Antibody Fv variants against nucleoside 2-deoxyribosyltransferase

The target is nucleoside 2-deoxyribosyltransferase from the TACK group.

Target sequence: MKLIVCGPIAYGKIQEIKELQRILKEKGFEVIDQFQEKKVDYSSIEDFRGKKRLAEKIVRNDLKFIEKCDVVVAICDKPSFGTAMEIYYAKGLGKKVIVLNETAQRSPWPIAFADQIVKNKEELIKALLKLGS

Starting heavy chain (HC) and light chain (LC), each numbered sequentially: VH: QVQLVQSGAEVKKPGSSVKVSCKASGGTSGNKIISWVRQAPGQGLEYLGWINLNFGFTKYNEKFKGRVTITADKSTSTAYMELSSLRSEDTAVYYCARMLLLILYAKEGDYWGQGTMVTVSS VL: DVVMTQSPLSLPVTLGQPASISCRSSQSLLHSKGNDGLYWFQQRPGQSPRRLIYKASNRDSGVPDRFSGSGSGTDFTLKISRVEAEDVGVYYCMQSLEEPYTFGQGTKLEIK

Modelled complex:
């Protein structure tokens, strides 16, 4: 069972994704690390206007990781266009989507598309163990 | 329990089109992907593509480039496969199937329609 | 496209004897540890295909335990420990790792 962790990347939020990847790997899960390769860290790009070809390449590569996974774990405490589109793409491909919200969720979109919604990392790990059995 | 019922046999001339229907009934929540497979007389199985009934996403075997169109009617839980520019080589039994080939869903089994014979006579 | 090659294509077997069907892929079908994208189907005369084995080695519900699948990567085997009259038909392996999904040529099992 291959997992991918999705969430906001900008404004330092990428570290929340990396920390959750680390936690899940320590629990024995197989996690796709979309950041592992020593490529340009696009999380530091402050403005994509005028960078359409780069944006297209980044999005195409990110969607390929969604295609390879079995389960998307989506961190939805803060809004993200990329996370929302990845959830929708994953659902269209028949992938499982688990939404992690540690805070109240005011948007219906991640809720409506989620196969499961978990409120903390402990609930997330339980849900993943049940899927893997 | 999922049941897949297909439209009846068809005889077509070369260069025409055929549209085969596949109505899904029964079944519960879960993955709603319908696949299409064909089998020429005395030959093996050949995959055509799939549709997600809920989202309308499709994937096609590029071998059929531009000739195959897979669609759905969500209100009737019906998938359609249309094959255009028919040739004699397209003579086959066409199956729809709910094949759960994704790793997480694989153990839920498969369900096949009864098949639709399409004969293309020159 | 991933090419799936079955051997033999014709398999005459005496009732009660074992049967073995080989399937080889042109590339590895390993998705994750213990999970190969390889499936076995049975098609009895005049019927639609039916899945027997999923993920190389797992029997579907209602499939007799005389059927077993094994292998990983590029080489896979379907075994029938004791062939019964109802086992007559054509057997296909199929891969789902890479689109388009592809089938082997089929193995016709017949009773001698």
């Amino acid at each position: 069972m291959k997992l991918i962790v999705c969430g906001p990347i900008a404004y330092g939020k990428i570290q929340e994704i990396k920390e959750l990847q680390r936690i899940l790997k320590e629990k024995g899960f197989e996690v796709i690390d979309q950041f592992q390769e020593k490529k340009v860290d696009y999380s530091s790009i402050e403005d994509f206007r005028g960078k359409k070809r780069l944006a297209e390449k980044i999005v195409r590569n990110d969607l390929k990781f969604i295609e390879k996974c079995d389960v998307v774990v989506a961190i939805c405490d803060k809004p993200s266009f990329g996370t929302a589109m990845e959830i929708y793409y994953a659902k269209g491909l028949g992938k499982k989507v688990i939404v992690l919200n540690e805070t109240a969720q005011r948007s219906p979109w991640p809720i409506a598309f989620a196969d499961q919604i978990v409120k903390n990392k402990e609930e997330l790990i339980k849900a993943l163990l049940k899927l893997g059995s | 329990q999922v049941q897949l019922v297909q439209s009846g046999a068809e005889v077509k001339k070369p260069g025409s089109s055929v549209k085969v229907s596949c109505k899904a009934s029964g079944g519960t929540s879960g993955n709603k992907i319908i696949s299409w497979v064909r089998q020429a007389p005395g030959q093996g199985l050949e995959y055509l593509g799939w549709i997600n009934l809920n989202f309308g996403f499709t994937k096609y075997n590029e071998k059929f480039k531009g000739r195959v169109t897979i669609t759905a009617d969500k209100s009737t839980s019906t998938a359609y496969m249309e094959l255009s520019s028919l040739r004699s080589e397209d003579t086959a039994v066409y199956y729809c199937a709910r094949m759960l080939l994704l790793i997480l869903y694989a153990k839920e089994g498969d369900y096949w329609g009864q098949g639709t014979m399409v004969t293309v006579s020159s | 496209d991933v090419v799936m090659t079955q051997s033999p294509l014709s398999l005459p077997v005496t009732l009660g004897q074992p049967a073995s069907i080989s399937c080889r892929s042109s590339q590895s079908l390993l998705h994750s540890k213990g999970n190969d994208g390889l499936y076995w189907f049975q098609q009895r005369p005049g019927q639609s295909p039916r899945r027997l084995i999923y993920k190389a080695s797992n029997r579907d519900s209602g499939v007799p335990d005389r059927f077993s699948g094994s292998g990983s990567g590029t080489d896979f085997t379907l075994k029938i420990s004791r062939v019964e009259a109802e086992d007559v038909g054509v057997y296909y392996c199929m891969q789902s790792l890479e689109e388009p999904y592809t089938f082997g040529q089929g193995t016709k099992l017949e009773i001698k």

All structures and binding effects here are computed rather than measured, with variants compared by how a model scores their interface.

HC p.Ile33Val + p.Phe55Arg ranks far lower than the starting design, which serves as the reference. In the reference, HC Phe55 rests against target Tyr88, Lys91, Gly92 and Phe113, while HC Ile33 grazes target Leu93 and Gly94. The variant has no reliable pose, but a charged arginine plausibly suits this partly aromatic patch poorly, especially beside a lysine.

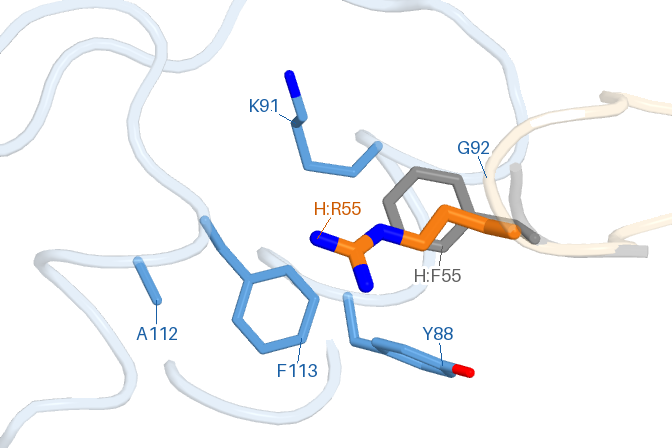
HC p.Phe55Arg with target Tyr88, Lys91, Gly92 and Phe113, showing the old side chain in gray, the new one in orange and target residues in blue. Only one of the repeated predictions is pictured each time, with dashes for its possible hydrogen bonds; a bond that most other predictions lack is treated as absent in the text.

With HC p.Leu102Phe + p.Leu104Tyr, predicted affinity falls sharply. Both leucines sit in CDR-H3, Leu102 against target Gly94 and Leu104 against target Met1, Asp70 and Lys96. Two aromatic rings may be too bulky here, although the variant cannot be placed confidently enough to tell.

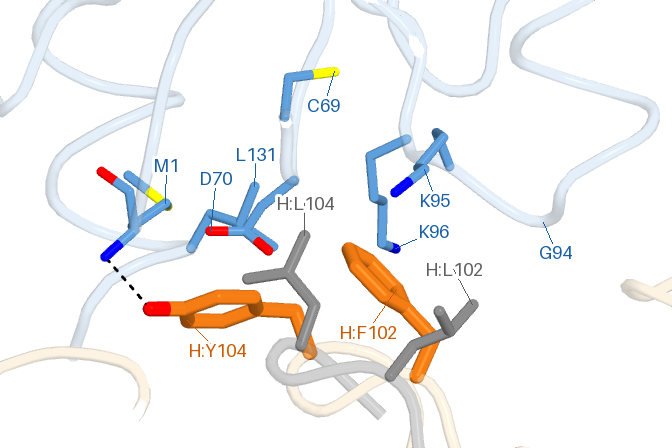
HC p.Leu102Phe + p.Leu104Tyr with target Met1, Asp70, Gly94 and Lys96.

HC p.Asn31Leu + p.Tyr105Gln ranks about level with the reference and is not kept. HC position 31 loses a faint contact with target Gly94. HC Gln105 hydrogen-bonds to the backbone of that glycine, whereas the tyrosine only brushes it and target Lys96. The loss and gain may cancel, or both may matter little.

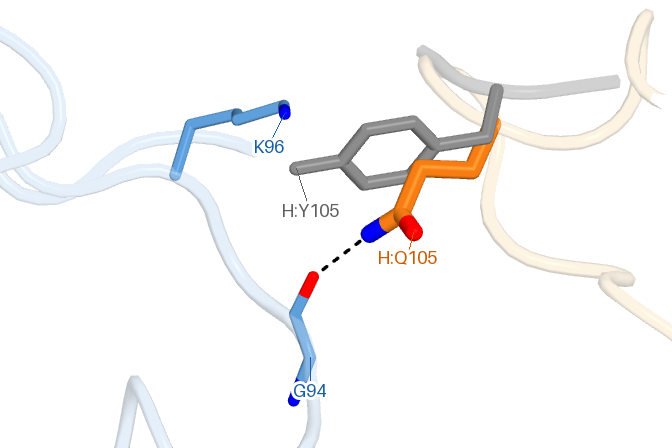
HC p.Tyr105Gln with target Gly94 and Lys96.

HC p.Phe55Leu + p.Leu104Val is predicted to improve binding and becomes the reference. In CDR-H2, Leu55 meets the same target residues as the phenylalanine, so reaching this patch needs no ring. HC Val104 keeps target Met1 but gives up Asp70 and Lys96. Smaller hydrophobic side chains may fit more comfortably, though neither edit can be credited alone.

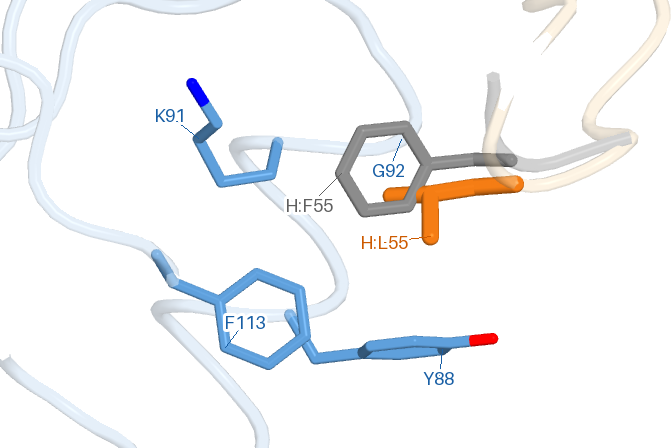
HC p.Phe55Leu with target Tyr88, Lys91, Gly92 and Phe113.

HC p.Ile33Val + p.Leu55Arg is far inferior by the score and yields no dependable pose. In the reference, HC Ile33 lies against target Gly94, and HC Leu55 covers the patch around target Tyr88 and Phe113. Putting a charge on that patch is again a likely cause, but both arginine variants also shorten HC Ile33.

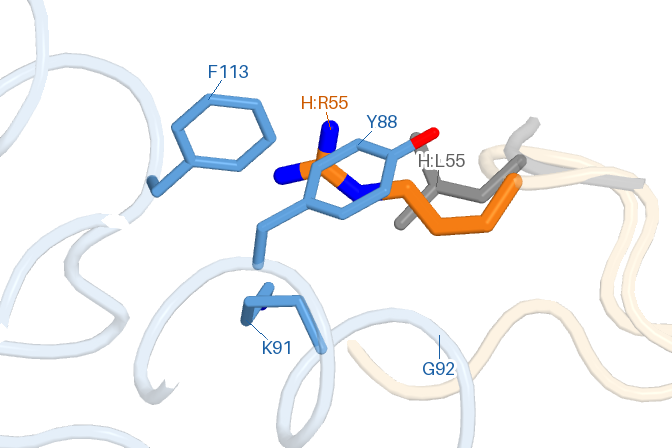
HC p.Leu55Arg, overlaid on the reference pose, with target Tyr88, Lys91, Gly92 and Phe113.

For HC p.Asn54Asp + LC p.Leu97Val, predicted affinity increases, and both edits enter the reference. One adds a negative charge to CDR-H2 and the other trims a hydrophobic side chain in CDR-L3. Neither position touches the target consistently before or after, so the contacts do not explain the gain.

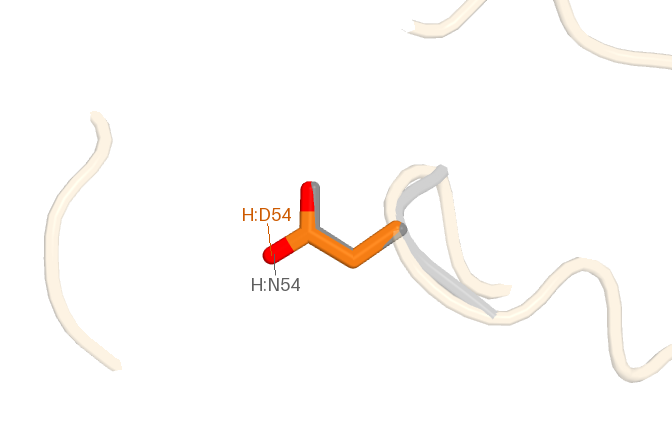
HC p.Asn54Asp, with no target residue near enough to be drawn.

HC p.Leu55Phe + p.Leu102Tyr ranks lower. HC Phe55 reaches the same target residues as the leucine. HC Tyr102 retains target Gly94 and Lys95 and adds both packing and a hydrogen bond to the backbone at target Leu93, but HC Ile33 loses its hold on target Gly94. The larger rings may disturb neighboring packing by more than the new bond repays.

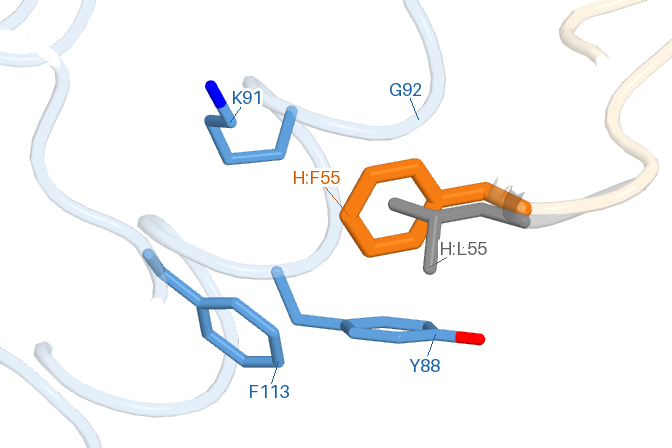
HC p.Leu55Phe with target Tyr88, Lys91, Gly92 and Phe113.

LC p.Gly34Asp + p.Asn35Gln is superior by the score and is carried forward as the reference. In CDR-L1, Asn35 only skims target Met1, while the longer Gln35 hydrogen-bonds to its backbone. LC position 34 makes no lasting contact in either form. Elsewhere, HC Ile103 settles against target Met1, and the HC Gly30 backbone bonds to target Lys91. Glutamine's extra reach is a plausible explanation, though it is not tested alone.

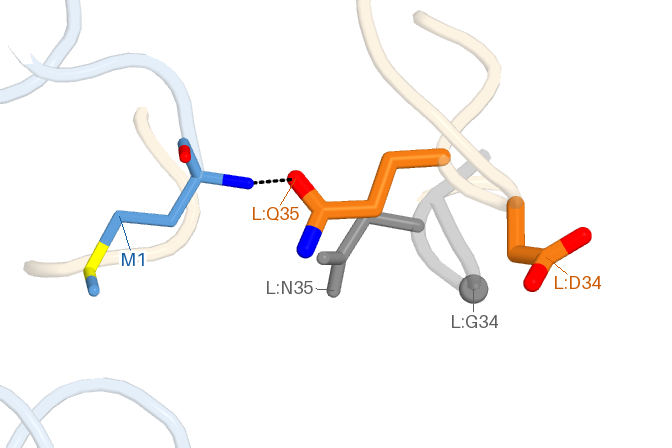
LC p.Gly34Asp + p.Asn35Gln with target Met1.

HC p.Gly30Gln + LC p.Lys33Met is predicted to impair binding. HC Gln30 leans on target Asp115 and bonds to its backbone, replacing the glycine's backbone bond to target Lys91. LC position 33 keeps its backbone bond to target Glu30 but loses its positive charge. Either glycine's flexibility or a lysine near that acidic residue may be what is missed.

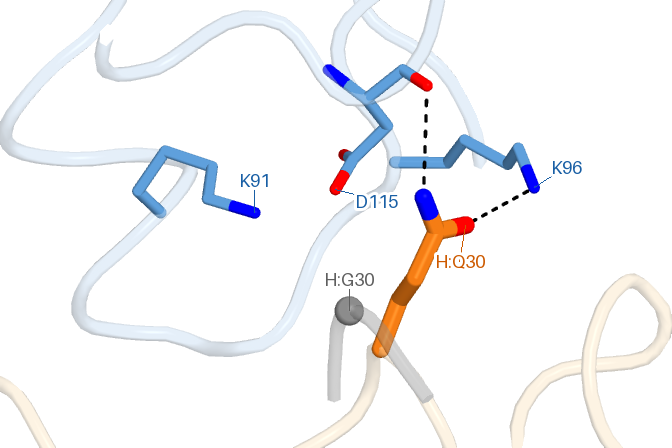
HC p.Gly30Gln with target Lys91, Lys96 and Asp115.

With HC p.Val104Phe + LC p.Asp34Asn, predicted affinity decreases. HC Val104 sits against target Met1 and Lys96, whereas the phenylalanine leaves Met1 and extends to Asp70, Val71 and Leu131. LC position 34 still has no stable contact. Despite some new packing nearby, HC Ile103 also parts from target Met1, and the backbone bonds of HC Gly30 and LC Lys33 disappear. This suggests that the loops shift to accommodate the ring.

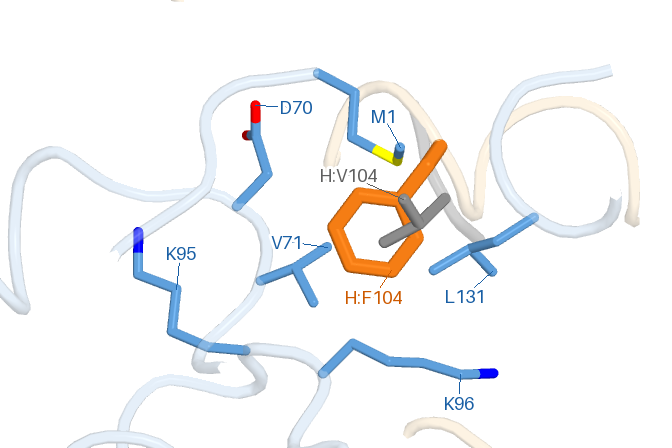
HC p.Val104Phe with target Met1, Asp70, Val71, Lys96 and Leu131.

HC p.Leu55Phe + p.Val104Leu, which restores two starting residues, ranks lower. Both positions keep their target partners, and the differences appear around them. HC Gly30 loses its bond to target Lys91, and HC Ile33 and Asn52 stop packing against target Gly94 and Gly92, respectively. HC Leu102 gains target Gly94 and LC His31 gains packing with target Lys2, but the added bulk seems to seat the binder less well overall.

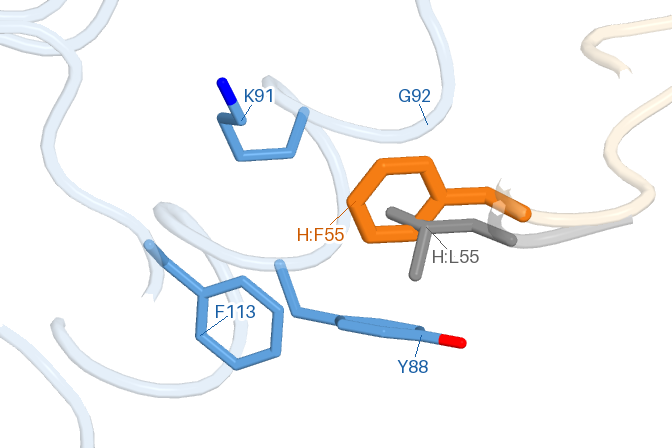
HC p.Leu55Phe with target Tyr88, Lys91, Gly92 and Phe113.

HC p.Tyr105His + LC p.His31Tyr is inferior by the score. HC His105 still lies against target Lys96, and LC Tyr31 preserves the hydrogen bonds to target Lys2 and Asp70, so the edited sites show no clear cause. The cost may be indirect: HC Gly30 and Asn31 lose their bonds to target Lys91 and Gly94, and HC Leu102 trades target Lys95 for Gly94.

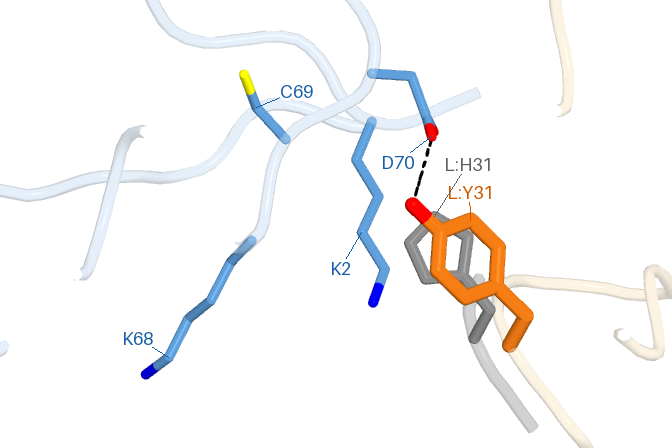
LC p.His31Tyr with target Lys2, Lys68, Cys69 and Asp70.

For HC p.Ile33Met + LC p.Ser32Asn, predicted affinity falls steeply. The branched HC Ile33 packs against target Gly94, while the flexible methionine only skirts Gly92 to Gly94. LC Ser32 bonds to the backbone of target Met1 and rests on Lys2, and the larger asparagine does neither. Contacts from HC Gly30, Ile103 and Lys107 also vanish, consistent with both chains loosening at once.

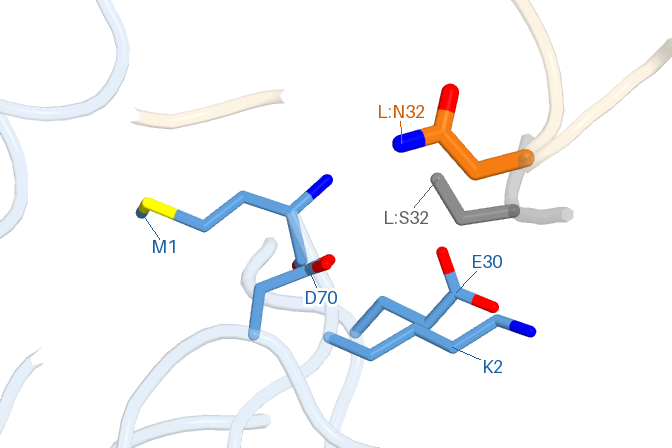
LC p.Ser32Asn with target Met1, Lys2, Glu30 and Asp70.

HC p.Leu55Val + p.Val104Trp ranks far lower. The shorter HC Val55 keeps target Tyr88 and Gly92 but no longer reaches Lys91 or Phe113. HC Trp104 retains target Met1, exchanges Lys96 for Asp70 and Leu131, and bonds to the Leu131 backbone. HC Gly30, Ile33 and Ile103 all lose contacts. One site is probably underfilled and the other overfilled, though their shares cannot be separated.

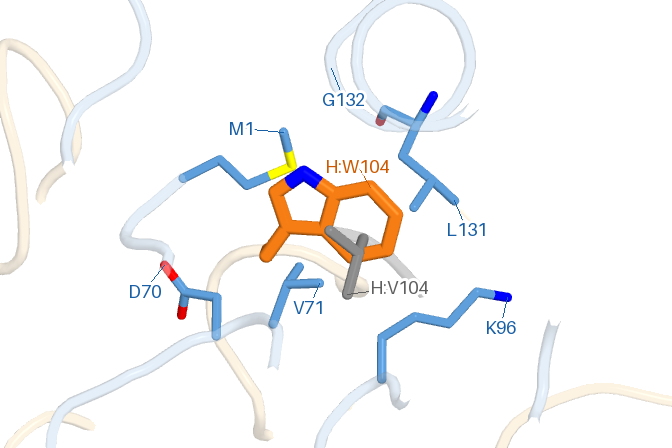
HC p.Val104Trp with target Met1, Asp70, Lys96 and Leu131.

HC p.Trp50Phe + p.Lys107Asn is predicted to impair binding severely. HC Phe50 still meets target Leu93 with its smaller ring, but HC Asn107 lacks the long lysine's hydrogen bond to the backbone of target Ser133. HC Gly30 and Asn31 lose their bonds, and HC Leu55 slips off target Gly92. These losses appear to outweigh the gains, which include a salt bridge between HC Lys59 and target Glu67.

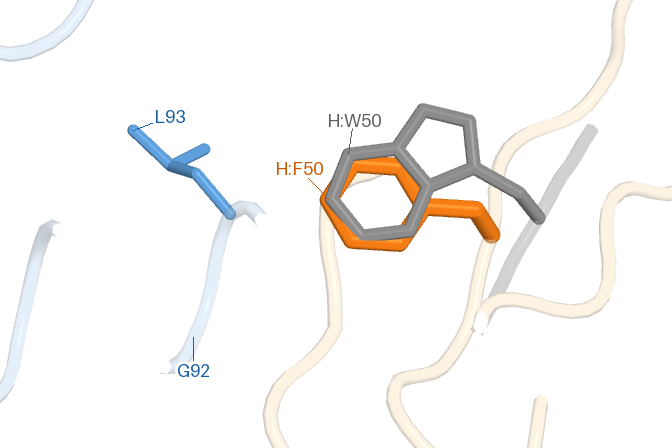
HC p.Trp50Phe with target Gly92 and Leu93.

The best design overall carries HC p.Asn54Asp + p.Phe55Leu + p.Leu104Val and LC p.Gly34Asp + p.Asn35Gln + p.Leu97Val. It ranks far higher than the start, and its interface is modelled with confidence.

Final sequences: VH: QVQLVQSGAEVKKPGSSVKVSCKASGGTSGNKIISWVRQAPGQGLEYLGWINLDLGFTKYNEKFKGRVTITADKSTSTAYMELSSLRSEDTAVYYCARMLLLIVYAKEGDYWGQGTMVTVSS VL: DVVMTQSPLSLPVTLGQPASISCRSSQSLLHSKDQDGLYWFQQRPGQSPRRLIYKASNRDSGVPDRFSGSGSGTDFTLKISRVEAEDVGVYYCMQSVEEPYTFGQGTKLEIK

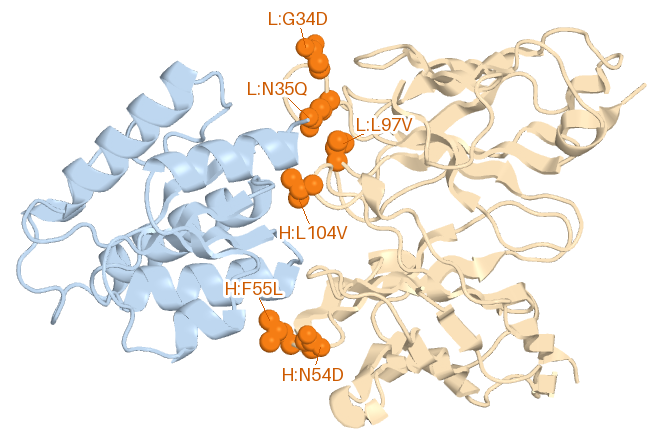
The whole final complex, with the target in pale blue, the binder in pale orange and side chains that differ from the start as orange spheres.

Against this target, the predictions favor moderately sized hydrophobic side chains surrounded by hydrogen bonds, many of them to the target's backbone. On the helical surface formed by target Tyr88, Tyr89, Lys91 to Leu93 and Phe113, they favor leucine at HC 55, alongside HC Trp50, Asn52 and Phe57. Around target Met1 and Gly94 to Lys96, they favor a compact valine at HC 104, supported by HC Ile33, Leu102, Ile103 and Tyr105. LC His31, Ser32, Lys33 and Gln35 supply polar contacts to target Met1, Lys2, Glu30 and Asp70, while HC Gly30 bonds to target Lys91 and HC Lys107 reaches target Ser133.

The predictions disfavor variants with arginine, valine or phenylalanine at HC 55, aromatic rings at HC 102 or 104, or replacements for HC Ile33, Trp50, Lys107 or LC Ser32, although all of this evidence comes from paired edits. A larger side chain that gains contacts while its neighbors lose theirs generally goes with lower predicted affinity.